Designing a minibinder against a desulfoferrodoxin iron-binding domain

An arginine sits near two phenylalanines at this binding site, placing a positive charge beside a hydrophobic patch. The site belongs to a desulfoferrodoxin ferrous iron-binding domain-containing protein from Desulfovibrionaceae.

Target: MNSRRKFMAMSAAAAAATFMPIASASASKGESSKYPQNVIFTQKYPGVWEGKAASHLPQVEVKNDTVTIRTMHPMTEKHYIVRHTLIDEDGNVIGAKTFSNTDKKAVSRFKIPAGNDEDKFYATSFCNKHDFWVAKVKL

Starting 68-residue binder: MSEEIKKVLERVKKGELHDPPGLDLKEKETYHVMDKDGNKYIYSKKTGKLLFVIPEEKLAKLIIKVKQ

This is the structural model for those sequences.
């Protein structure tokens, strides 16, 4: 992305979902410009998917060395949760589950590797209609 | 079709095609697809052409910079 980054900052100010309800000002892209807008969605920055966090954020439960990721979303043939991942604090994918559109629930479970002493992880959930959502996991 | 996507993905993994480096994308002008291996494909709604591929490894590196 050569000079387009600067042009994107100029041209993107108005176009995509620039409103963050909490940010108050025009919820501009500039406030989250260090992360790709409309590529990664979070509770704080739902972008164009305002109002969709409750059904798309991965919800995480940790018990012993097992992390359970659940997305509270219907699973249907044309509208479903496609994939979960668990990511460590260095950005390595340490667990992944791809769902079929015939799976009844978007639930996955992963074991933290033995000897791992990290306490910060990220869970992800991709919906085939409402994109890619991330939540931070604290052990 | 999936074969063409596999070829594009292999080229991105080899460094022959650039993935978008922190690009802010407008949802109205693009649509996003994820394959079974977690690679994200971003298409133009106007032309139907593939604009970017973000391999799962690179998507994960972007995620660790997300506040929250």
């Amino acid at each position: 992305m050569n000079s387009r980054r600067k042009f994107m900052a100029m041209s993107a100010a108005a176009a995509a979902a620039t409103f963050m309800p909490i940010a108050s000002a025009s919820a501009s892209k500039g406030e989250s410009s260090k992360y790709p807008q409309n590529v990664i969605f979070t509770q704080k920055y739902p972008g164009v998917w305002e109002g969709k966090a409750a059904s798309h954020l991965p919800q995480v439960e940790v018990k012993n060395d097992t992390v359970t990721i659940r997305t509270m979303h219907p699973m249907t043939e044309k509208h479903y949760i496609v994939r979960h991942t668990l990511i460590d604090e260095d950005g390595n994918v340490i667990g992944a589950k791809t769902f079929s559109n015939t799976d009844k629930k978007a639930v996955s479970r992963f074991k933290i590797p033995a000897g791992n002493d990290e306490d910060k992880f990220y869970a992800t959930s991709f919906c085939n209609k409402h994109d890619f959502w991330v939540a931070k996991v604290k052990l | 079709m999936s074969e063409e996507i596999k070829k594009v993905l292999e080229r991105v993994k080899k460094g022959e095609l650039h993935d978008p480096p922190g690009l802010d994308l407008k949802e109205k002008e693009t649509y996003h697809v994820m394959d079974k291996d977690g690679n994200k494909y971003i298409y133009s709604k106007k032309t139907g052409k593939l604009l970017f591929v973000i391999p799962e490894e690179k998507l994960a590196k972007l995620i660790i910079k997300v506040k929250q």

Every structure and binding outcome here is a computer prediction, not a measurement. Each trial alters the template, meaning the best design so far. Mutated residues always belong to the binder, and the residues they touch to the target.

Problem 1. Strand residue Lys40 contacts Val39 and forms a salt bridge with Asp131, while helical Ile63 rests against Tyr122, Phe132 and Val134. Suppose asparagine replaces Lys40 and lysine replaces Ile63. Is that an upgrade?

Solution. No, a large predicted downgrade. Asn40 only grazes Phe132, and Lys63 moves to the target's Ile40 and Thr42. Losing the salt bridge, the hydrophobic packing or both could be responsible.

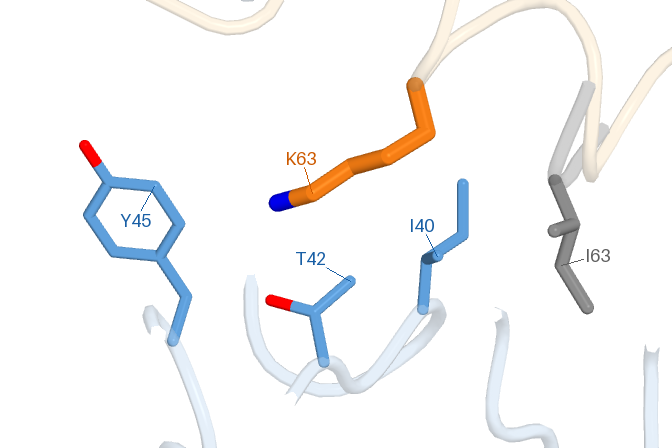
Lysine (orange) in place of Ile63 (gray), with target Ile40, Thr42 and Tyr45 (blue). The close-ups each come from a single predicted structure, whose polar contacts are dashed; only those that persist from model to model count as bonds in the text.

Problem 2. Loop residue Lys26 brushes Asn38, and helical Ile64 meets Asp90, Gly91 and Tyr122. Would leucine in place of Lys26 and methionine in place of Ile64 be expected to raise or lower binding?

Solution. Lower it, most likely. Leu26 has no steady partner, and Met64 keeps the old contacts and adds Glu89. The binder shifts, however, and its His32 stops packing against the target's Asp131, which may matter.

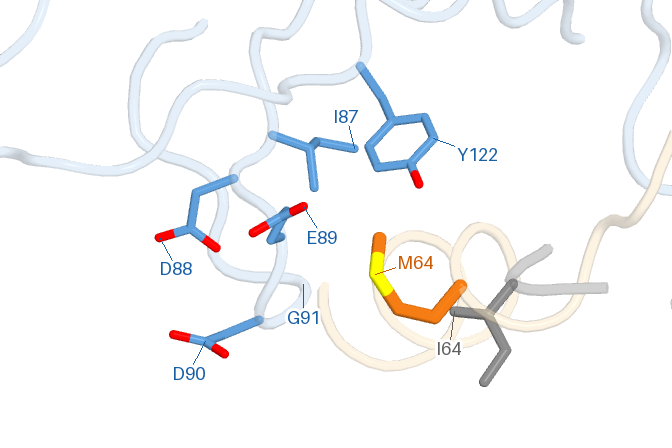
Methionine in place of Ile64, with target Glu89, Asp90, Gly91 and Tyr122.

Problem 3. Helical Ala60 touches Ile87, and Val66 in the tail touches Tyr35. What happens with lysine in place of Ala60 and leucine in place of Val66?

Solution. Predicted binding gets much weaker, and the binder cannot be placed reliably. A long, charged lysine may not fit where alanine meets Ile87, though the two mutations are not tested separately.

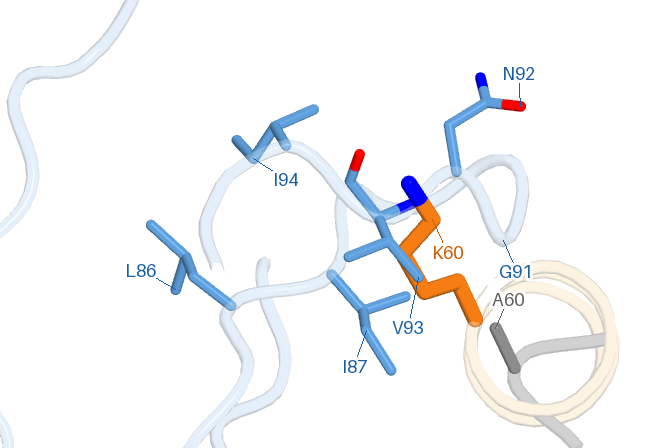
Lysine in place of Ala60, overlaid on the earlier pose, with target Ile87 and Val93.

Problem 4. Strand residue Gly38 grazes Arg83, and terminal Gln68 grazes Thr42, Lys44 and Lys136. Is a variant with glutamate in place of both better, worse or the same?

Solution. Far worse, as modelled. Glu38 forms a salt bridge with Arg83, but the binder's Lys36 loses its backbone hydrogen bonds to Arg83 and Thr98, and its Met34 leaves Phe132. The new pairing may come at the cost of a better overall fit.

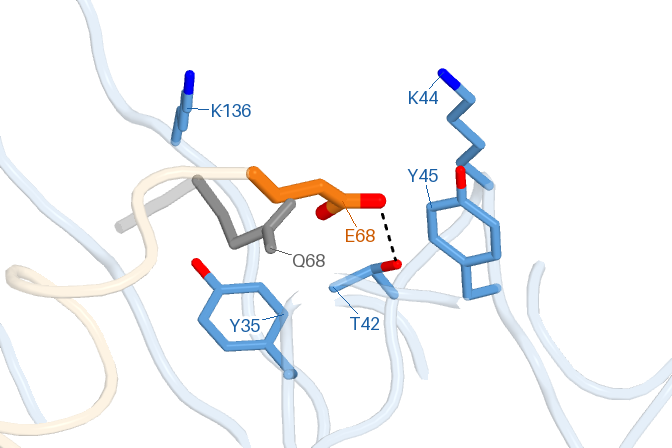
Glutamate in place of Gln68, with target Lys44, Tyr45 and Lys136.

Problem 5. Loop residue His18 has no steady partner, and Gln68 makes only glancing contacts. How would you describe the impact of serine in place of His18 and isoleucine in place of Gln68?

Solution. Positive, by prediction, and this becomes the template. Ser18 meets Val82, while Ile68 lies against Thr42 and Tyr122. The binder's Asp19 and Pro21 also engage the target, so a broader interface probably helps, with neither mutation earning sole credit.

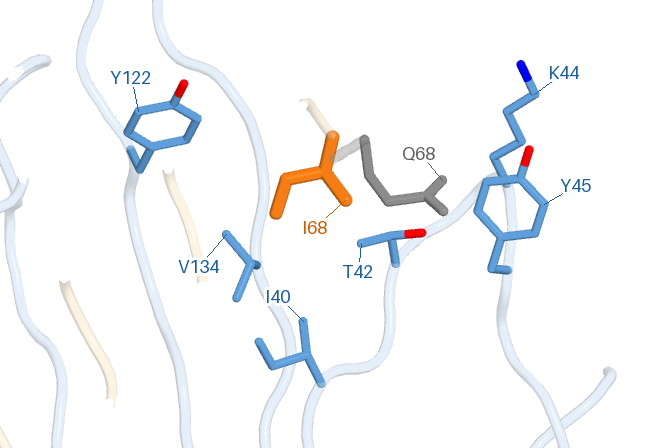
Isoleucine in place of Gln68, with target Thr42 and Tyr122.

Problem 6. Strand residue His32 touches Phe126 and hydrogen-bonds to Asp131, while Gly38 grazes Arg83. You are considering ordering glutamate in place of His32 with tryptophan in place of Gly38. Should it bind better or worse?

Solution. Worse; predicted binding drops sharply, leaving no dependable pose. Glutamate may repel Asp131, and tryptophan may be too bulky for a glycine's space.

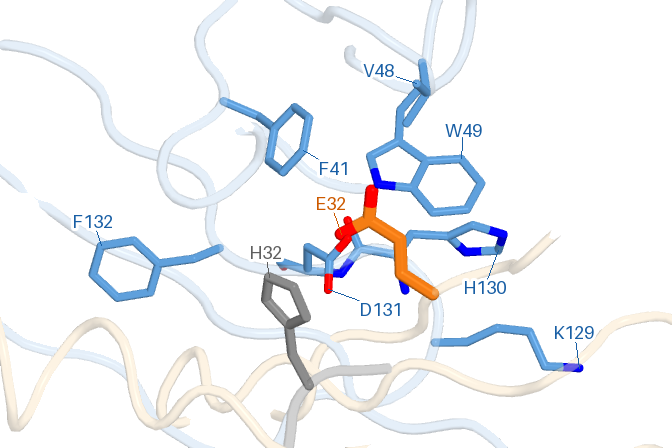
Glutamate in place of His32, overlaid on the earlier pose, with target Asp131 and Phe132.

Problem 7. Loop residue Pro21 leans on Lys129. Suppose someone puts serine in its place. Is that an upgrade?

Solution. No, a predicted downgrade. Ser21 finds no lasting contact, and the binder's Asp19 loses its backbone hydrogen bonds to Tyr80 and Asn128. In this template, proline's rigidity may hold the loop against the target.

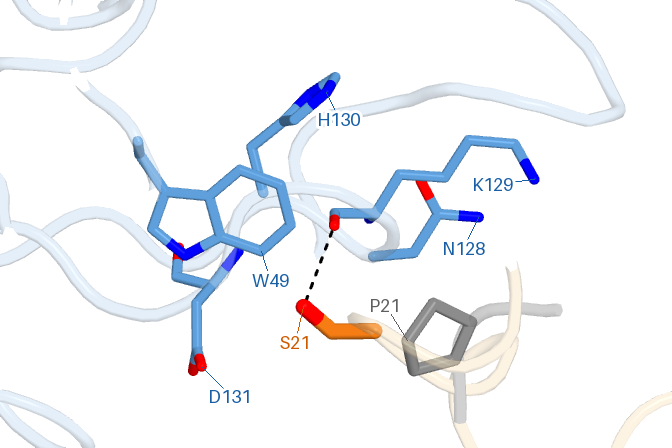
Serine in place of Pro21, with target Asn128 and Lys129.

Problem 8. Lys40 now touches only Val39. Would leucine in its place be expected to raise or lower binding?

Solution. Raise it, the prediction says, and the mutation is kept. Leu40 settles against Phe126, while the binder's His32 gains Val39 and its Met34 gains Val82. A nonpolar side chain probably suits this aromatic patch better than a charge without a partner.

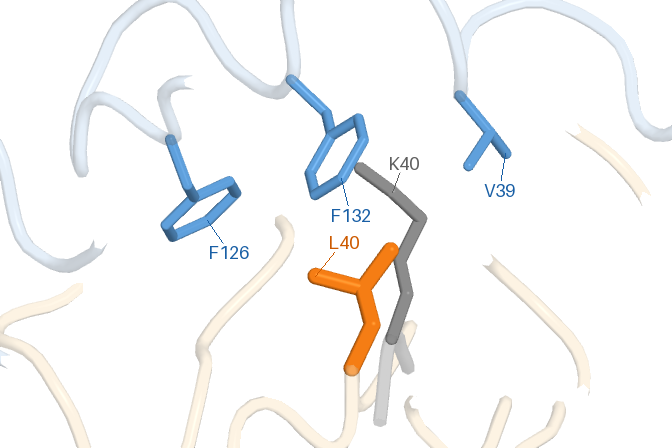
Leucine in place of Lys40, with target Val39, Phe126 and Phe132.

Problem 9. Neither strand residue Phe52 nor loop residue Pro55 steadily touches the target. What happens with aspartate in place of Phe52 and alanine in place of Pro55?

Solution. Nothing really; predicted binding is roughly unchanged, and the template stays. Asp52 hydrogen-bonds to Tyr35, and Ala55 remains unengaged. Gains and losses around the interface may cancel.

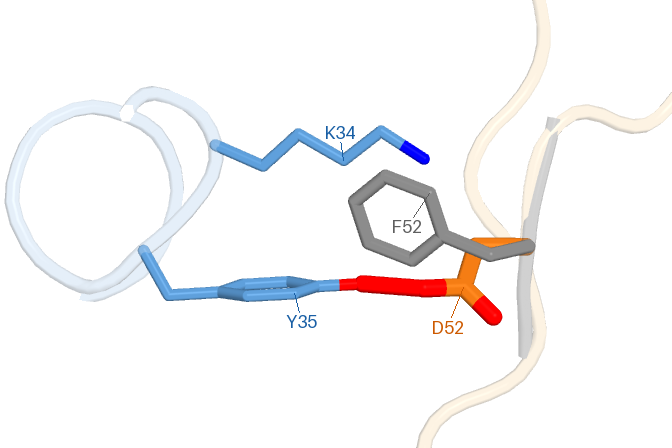
Aspartate in place of Phe52, with target Lys34 and Tyr35.

Problem 10. Strand residue Met34 contacts Val82, Arg83, Phe126 and Phe132; Ile68 contacts Thr42, Tyr122, Ala135 and Lys136. Is isoleucine in place of Met34 with alanine in place of Ile68 better, worse or the same?

Solution. About the same, as computed, so neither is kept. Ile34 retains methionine's partners, while Ala68 reaches only Thr42. Repacking at the binder's Leu40 and Ile63 may compensate.

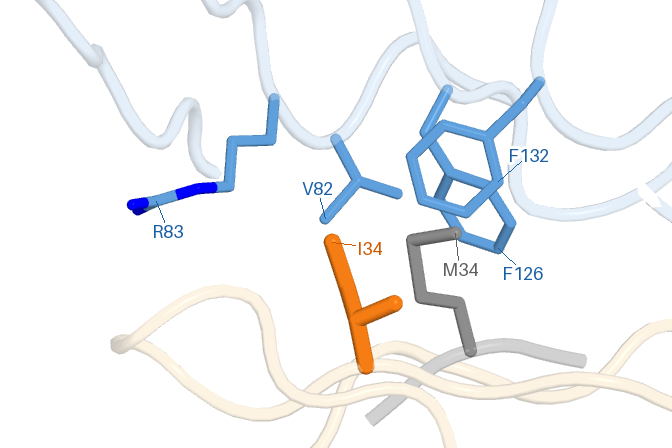
Isoleucine in place of Met34, with target Val82, Arg83, Phe126 and Phe132.

Problem 11. Loop residue Asp19 hydrogen-bonds to Tyr80 and Asn128, and Ile68 sits as before. What is the impact of isoleucine in place of Asp19 and glutamine in place of Ile68?

Solution. Negligible, by prediction, and the template stands. Ile19 moves to Pro36, Gln68 keeps Lys136, and neighbouring binder loop residues let go of the target. The contacts do not explain why this costs so little.

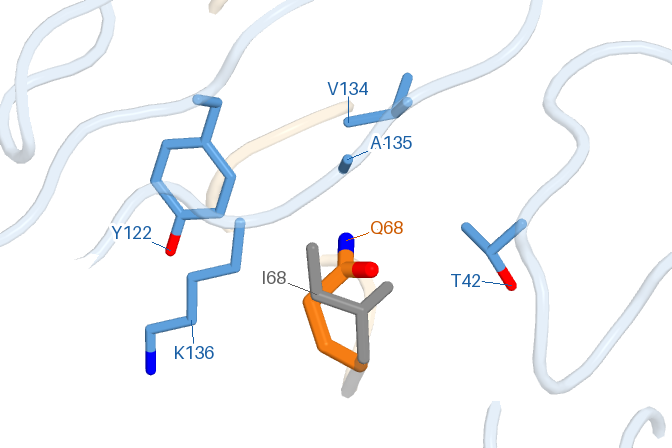
Glutamine in place of Ile68, with target Thr42, Tyr122 and Lys136.

Problem 12. Ser18 touches Val82, and loop residue Glu27 touches Val48 and Trp49. If you order phenylalanine in place of Ser18 with glutamine in place of Glu27, should it bind better or worse?

Solution. Neither; predicted binding is about the same, and the template stays. Phe18 has no steady contact, and Gln27 keeps only Val48, suggesting that Ser18's contact is dispensable here.

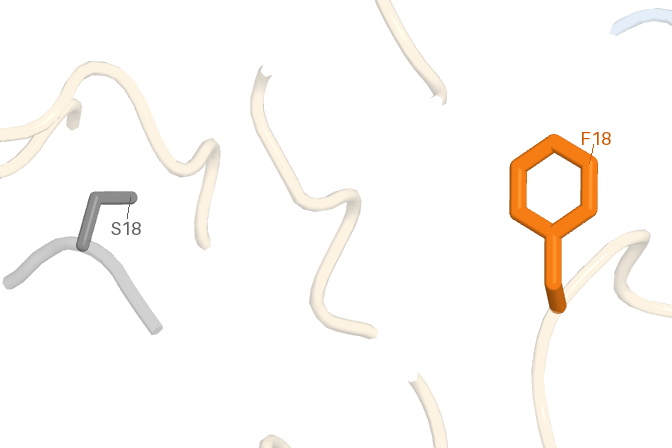
Phenylalanine in place of Ser18, with no target residue close enough to draw.

Problem 13. Pro21 rests on Lys129, and Phe52 has no steady partner. Suppose serine replaces Pro21 and aspartate replaces Phe52. Is that an upgrade?

Solution. Yes, a predicted upgrade, and both enter the template. Ser21 keeps Lys129 and hydrogen-bonds to the backbone of Lys78, while the binder's Gly22 bonds backbone to backbone with Asn128. Asp52 makes no lasting contact. Neither mutation comes out ahead in trial 7 or 9, so the loop's new fit probably depends on the surrounding sequence.

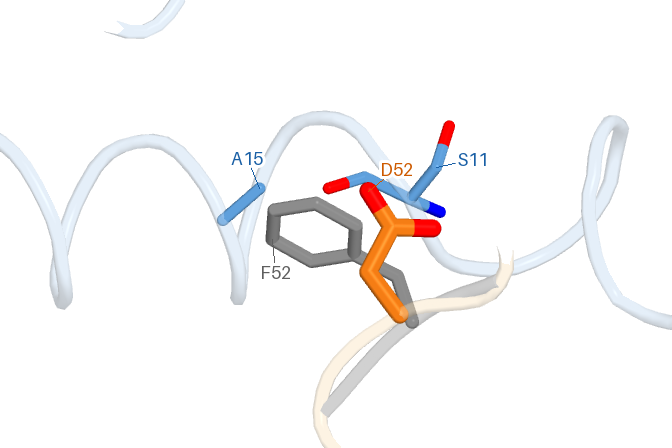
Aspartate in place of Phe52, with target Ser11 and Ala15.

Problem 14. Loop residue Lys28 contacts Asn38, Val48 and Trp49 and forms a salt bridge with Asp131. Would glutamate in its place be expected to raise or lower binding?

Solution. Lower it, most likely. Glu28 keeps only Val48, and the binder's Ser21 and Gly22 lose their hydrogen bonds. Reversing the charge probably turns attraction to Asp131 into repulsion.

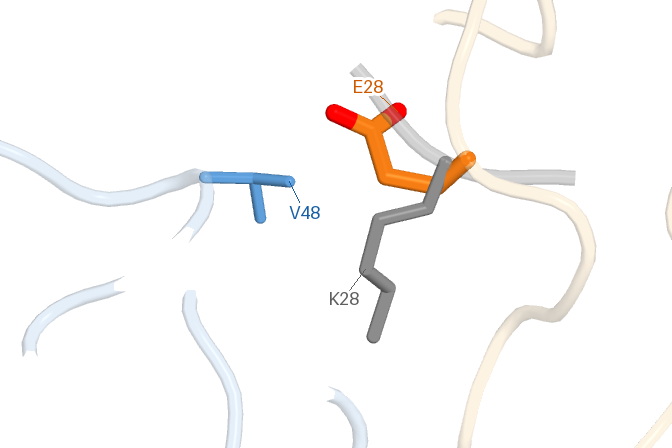
Glutamate in place of Lys28, with target Val48.

Problem 15. Strand residue Asp35 has no steady target contact. What happens with alanine in its place?

Solution. Predicted binding gets much weaker. Ala35 is equally unengaged, yet the pose shifts and the binder's Asp19, Ser21 and Gly22 lose hydrogen bonds. Aspartate may support the binder's own shape; its target contacts offer no explanation.

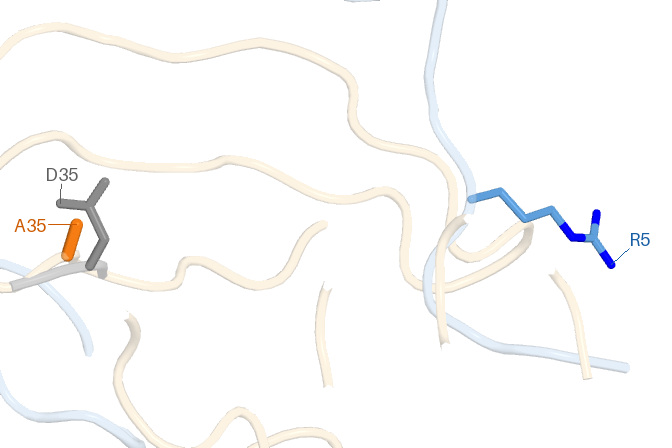
Alanine in place of Asp35, with target Arg5.

Problem 16. Strand residue Thr30 lacks a steady partner, while Ile68 touches Thr42, Tyr122 and Lys136. Is histidine in place of Thr30 with serine in place of Ile68 better, worse or the same?

Solution. Far worse, as modelled. His30 gains no contact, Ser68 only skims the target, and the binder's Gly22 loses Asn128. Since trials 10 and 11 tolerate replacing Ile68, lost packing there may not be the whole reason.

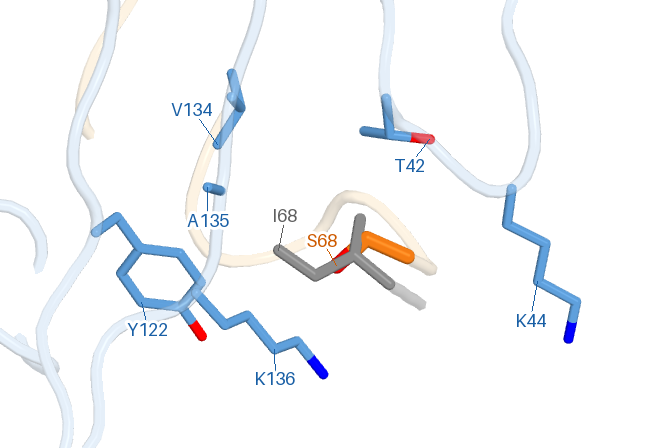
Serine in place of Ile68, with target Thr42, Lys44 and Lys136.

Problem 17. Ser21 hydrogen-bonds to Lys78 and touches Lys129. How would you describe the impact of threonine in its place?

Solution. Negative, by prediction. Thr21 keeps Lys129 but loses the hydrogen bond, and the binder's Gly22 releases Asn128. The extra methyl group may disturb a closely fitted loop.

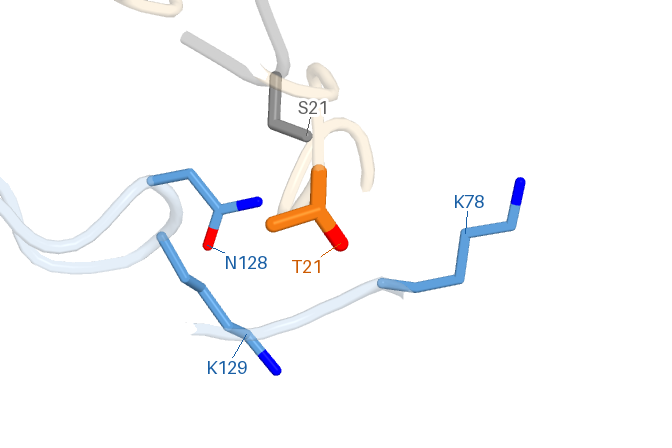
Threonine in place of Ser21, with target Lys78, Asn128 and Lys129.

Problem 18. Met34 contacts Arg83, Phe126 and Phe132, and strand residue Leu51 has no steady partner. Before ordering isoleucine in place of Met34 with tyrosine in place of Leu51, would you expect better or worse binding?

Solution. Worse; predicted binding drops. Ile34 trades Phe132 for Val82, Tyr51 hardly reaches the target, and the binder's loop around Asp19 rearranges. Ile34 is tolerated in trial 10, so the tyrosine or the changed template may contribute.

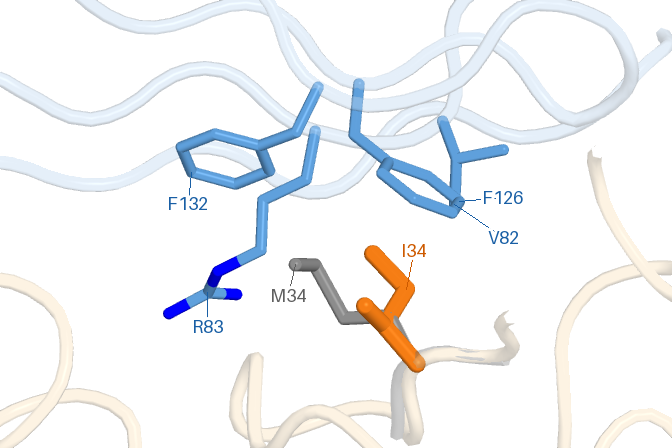
Isoleucine in place of Met34, with target Val82, Arg83, Phe126 and Phe132.

Problem 19. Asp19 lies against Tyr80, and its backbone hydrogen-bonds to Tyr80 and Asn128. Suppose asparagine takes its place. Is that an upgrade?

Solution. No, a large predicted downgrade. Asn19 touches Asn128 and takes over the bond to Lys78 from the binder's Ser21, while neighbouring Gly22 loses its bond. Trial 11 tolerates isoleucine here, so disruption of this particular loop arrangement seems likelier than a strict need for charge.

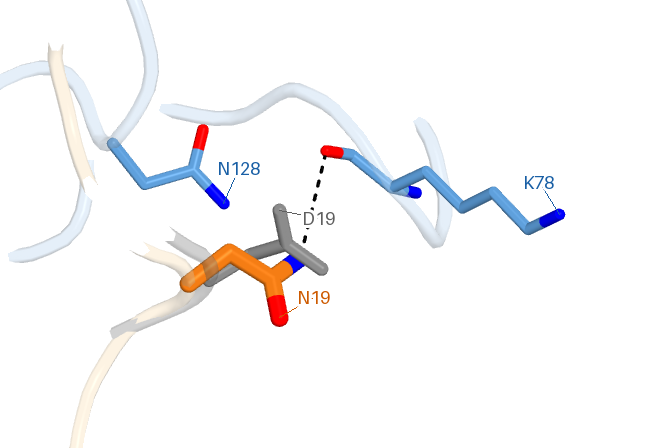
Asparagine in place of Asp19, with target Lys78 and Asn128.

The best design comes from trial 13. It carries Ser18, Ser21, Leu40, Asp52 and Ile68, and is predicted to bind far better than the start, with a confidently modelled interface.

Final binder: MSEEIKKVLERVKKGELSDPSGLDLKEKETYHVMDKDGNLYIYSKKTGKLLDVIPEEKLAKLIIKVKI

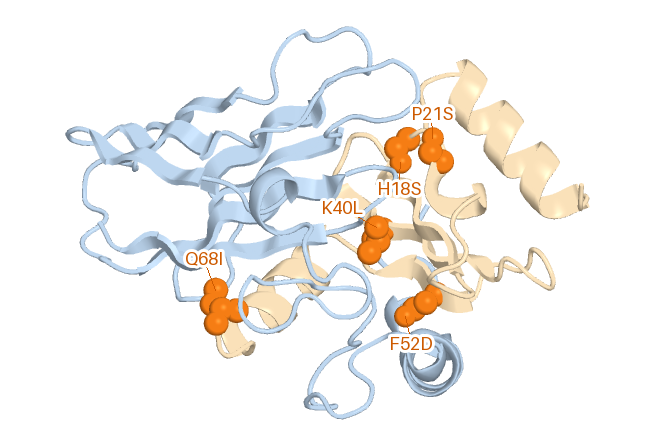
The final complex, with the target pale blue, the binder pale orange and the mutated side chains as orange spheres.

The predictions favor nonpolar side chains over the target's strands: binder Met34 and Leu40 at Phe126, Leu59 and Ile63 at Phe132, and Ile64 at Tyr122. A small residue seems to suit binder position 60, while isoleucine at 68 fits but appears replaceable. Polar contacts surround this core, with binder Lys28 and His32 facing Asp131, and binder Glu56 and the Lys36 backbone engaging Arg83. In the final sequence, the binder's loop does best with aspartate at 19 and serine at 21, alongside Gly22, hydrogen-bonding to the target's Lys78, Tyr80 and Asn128.

The predictions argue against acidic residues facing the target's Asp131, against alanine for binder Asp35, and against even conservative mutations at 19 or 21 once that loop is seated. Less certainly, because the evidence comes from paired mutations, they also disfavor lysine at binder position 60 or 63 and large side chains at 38.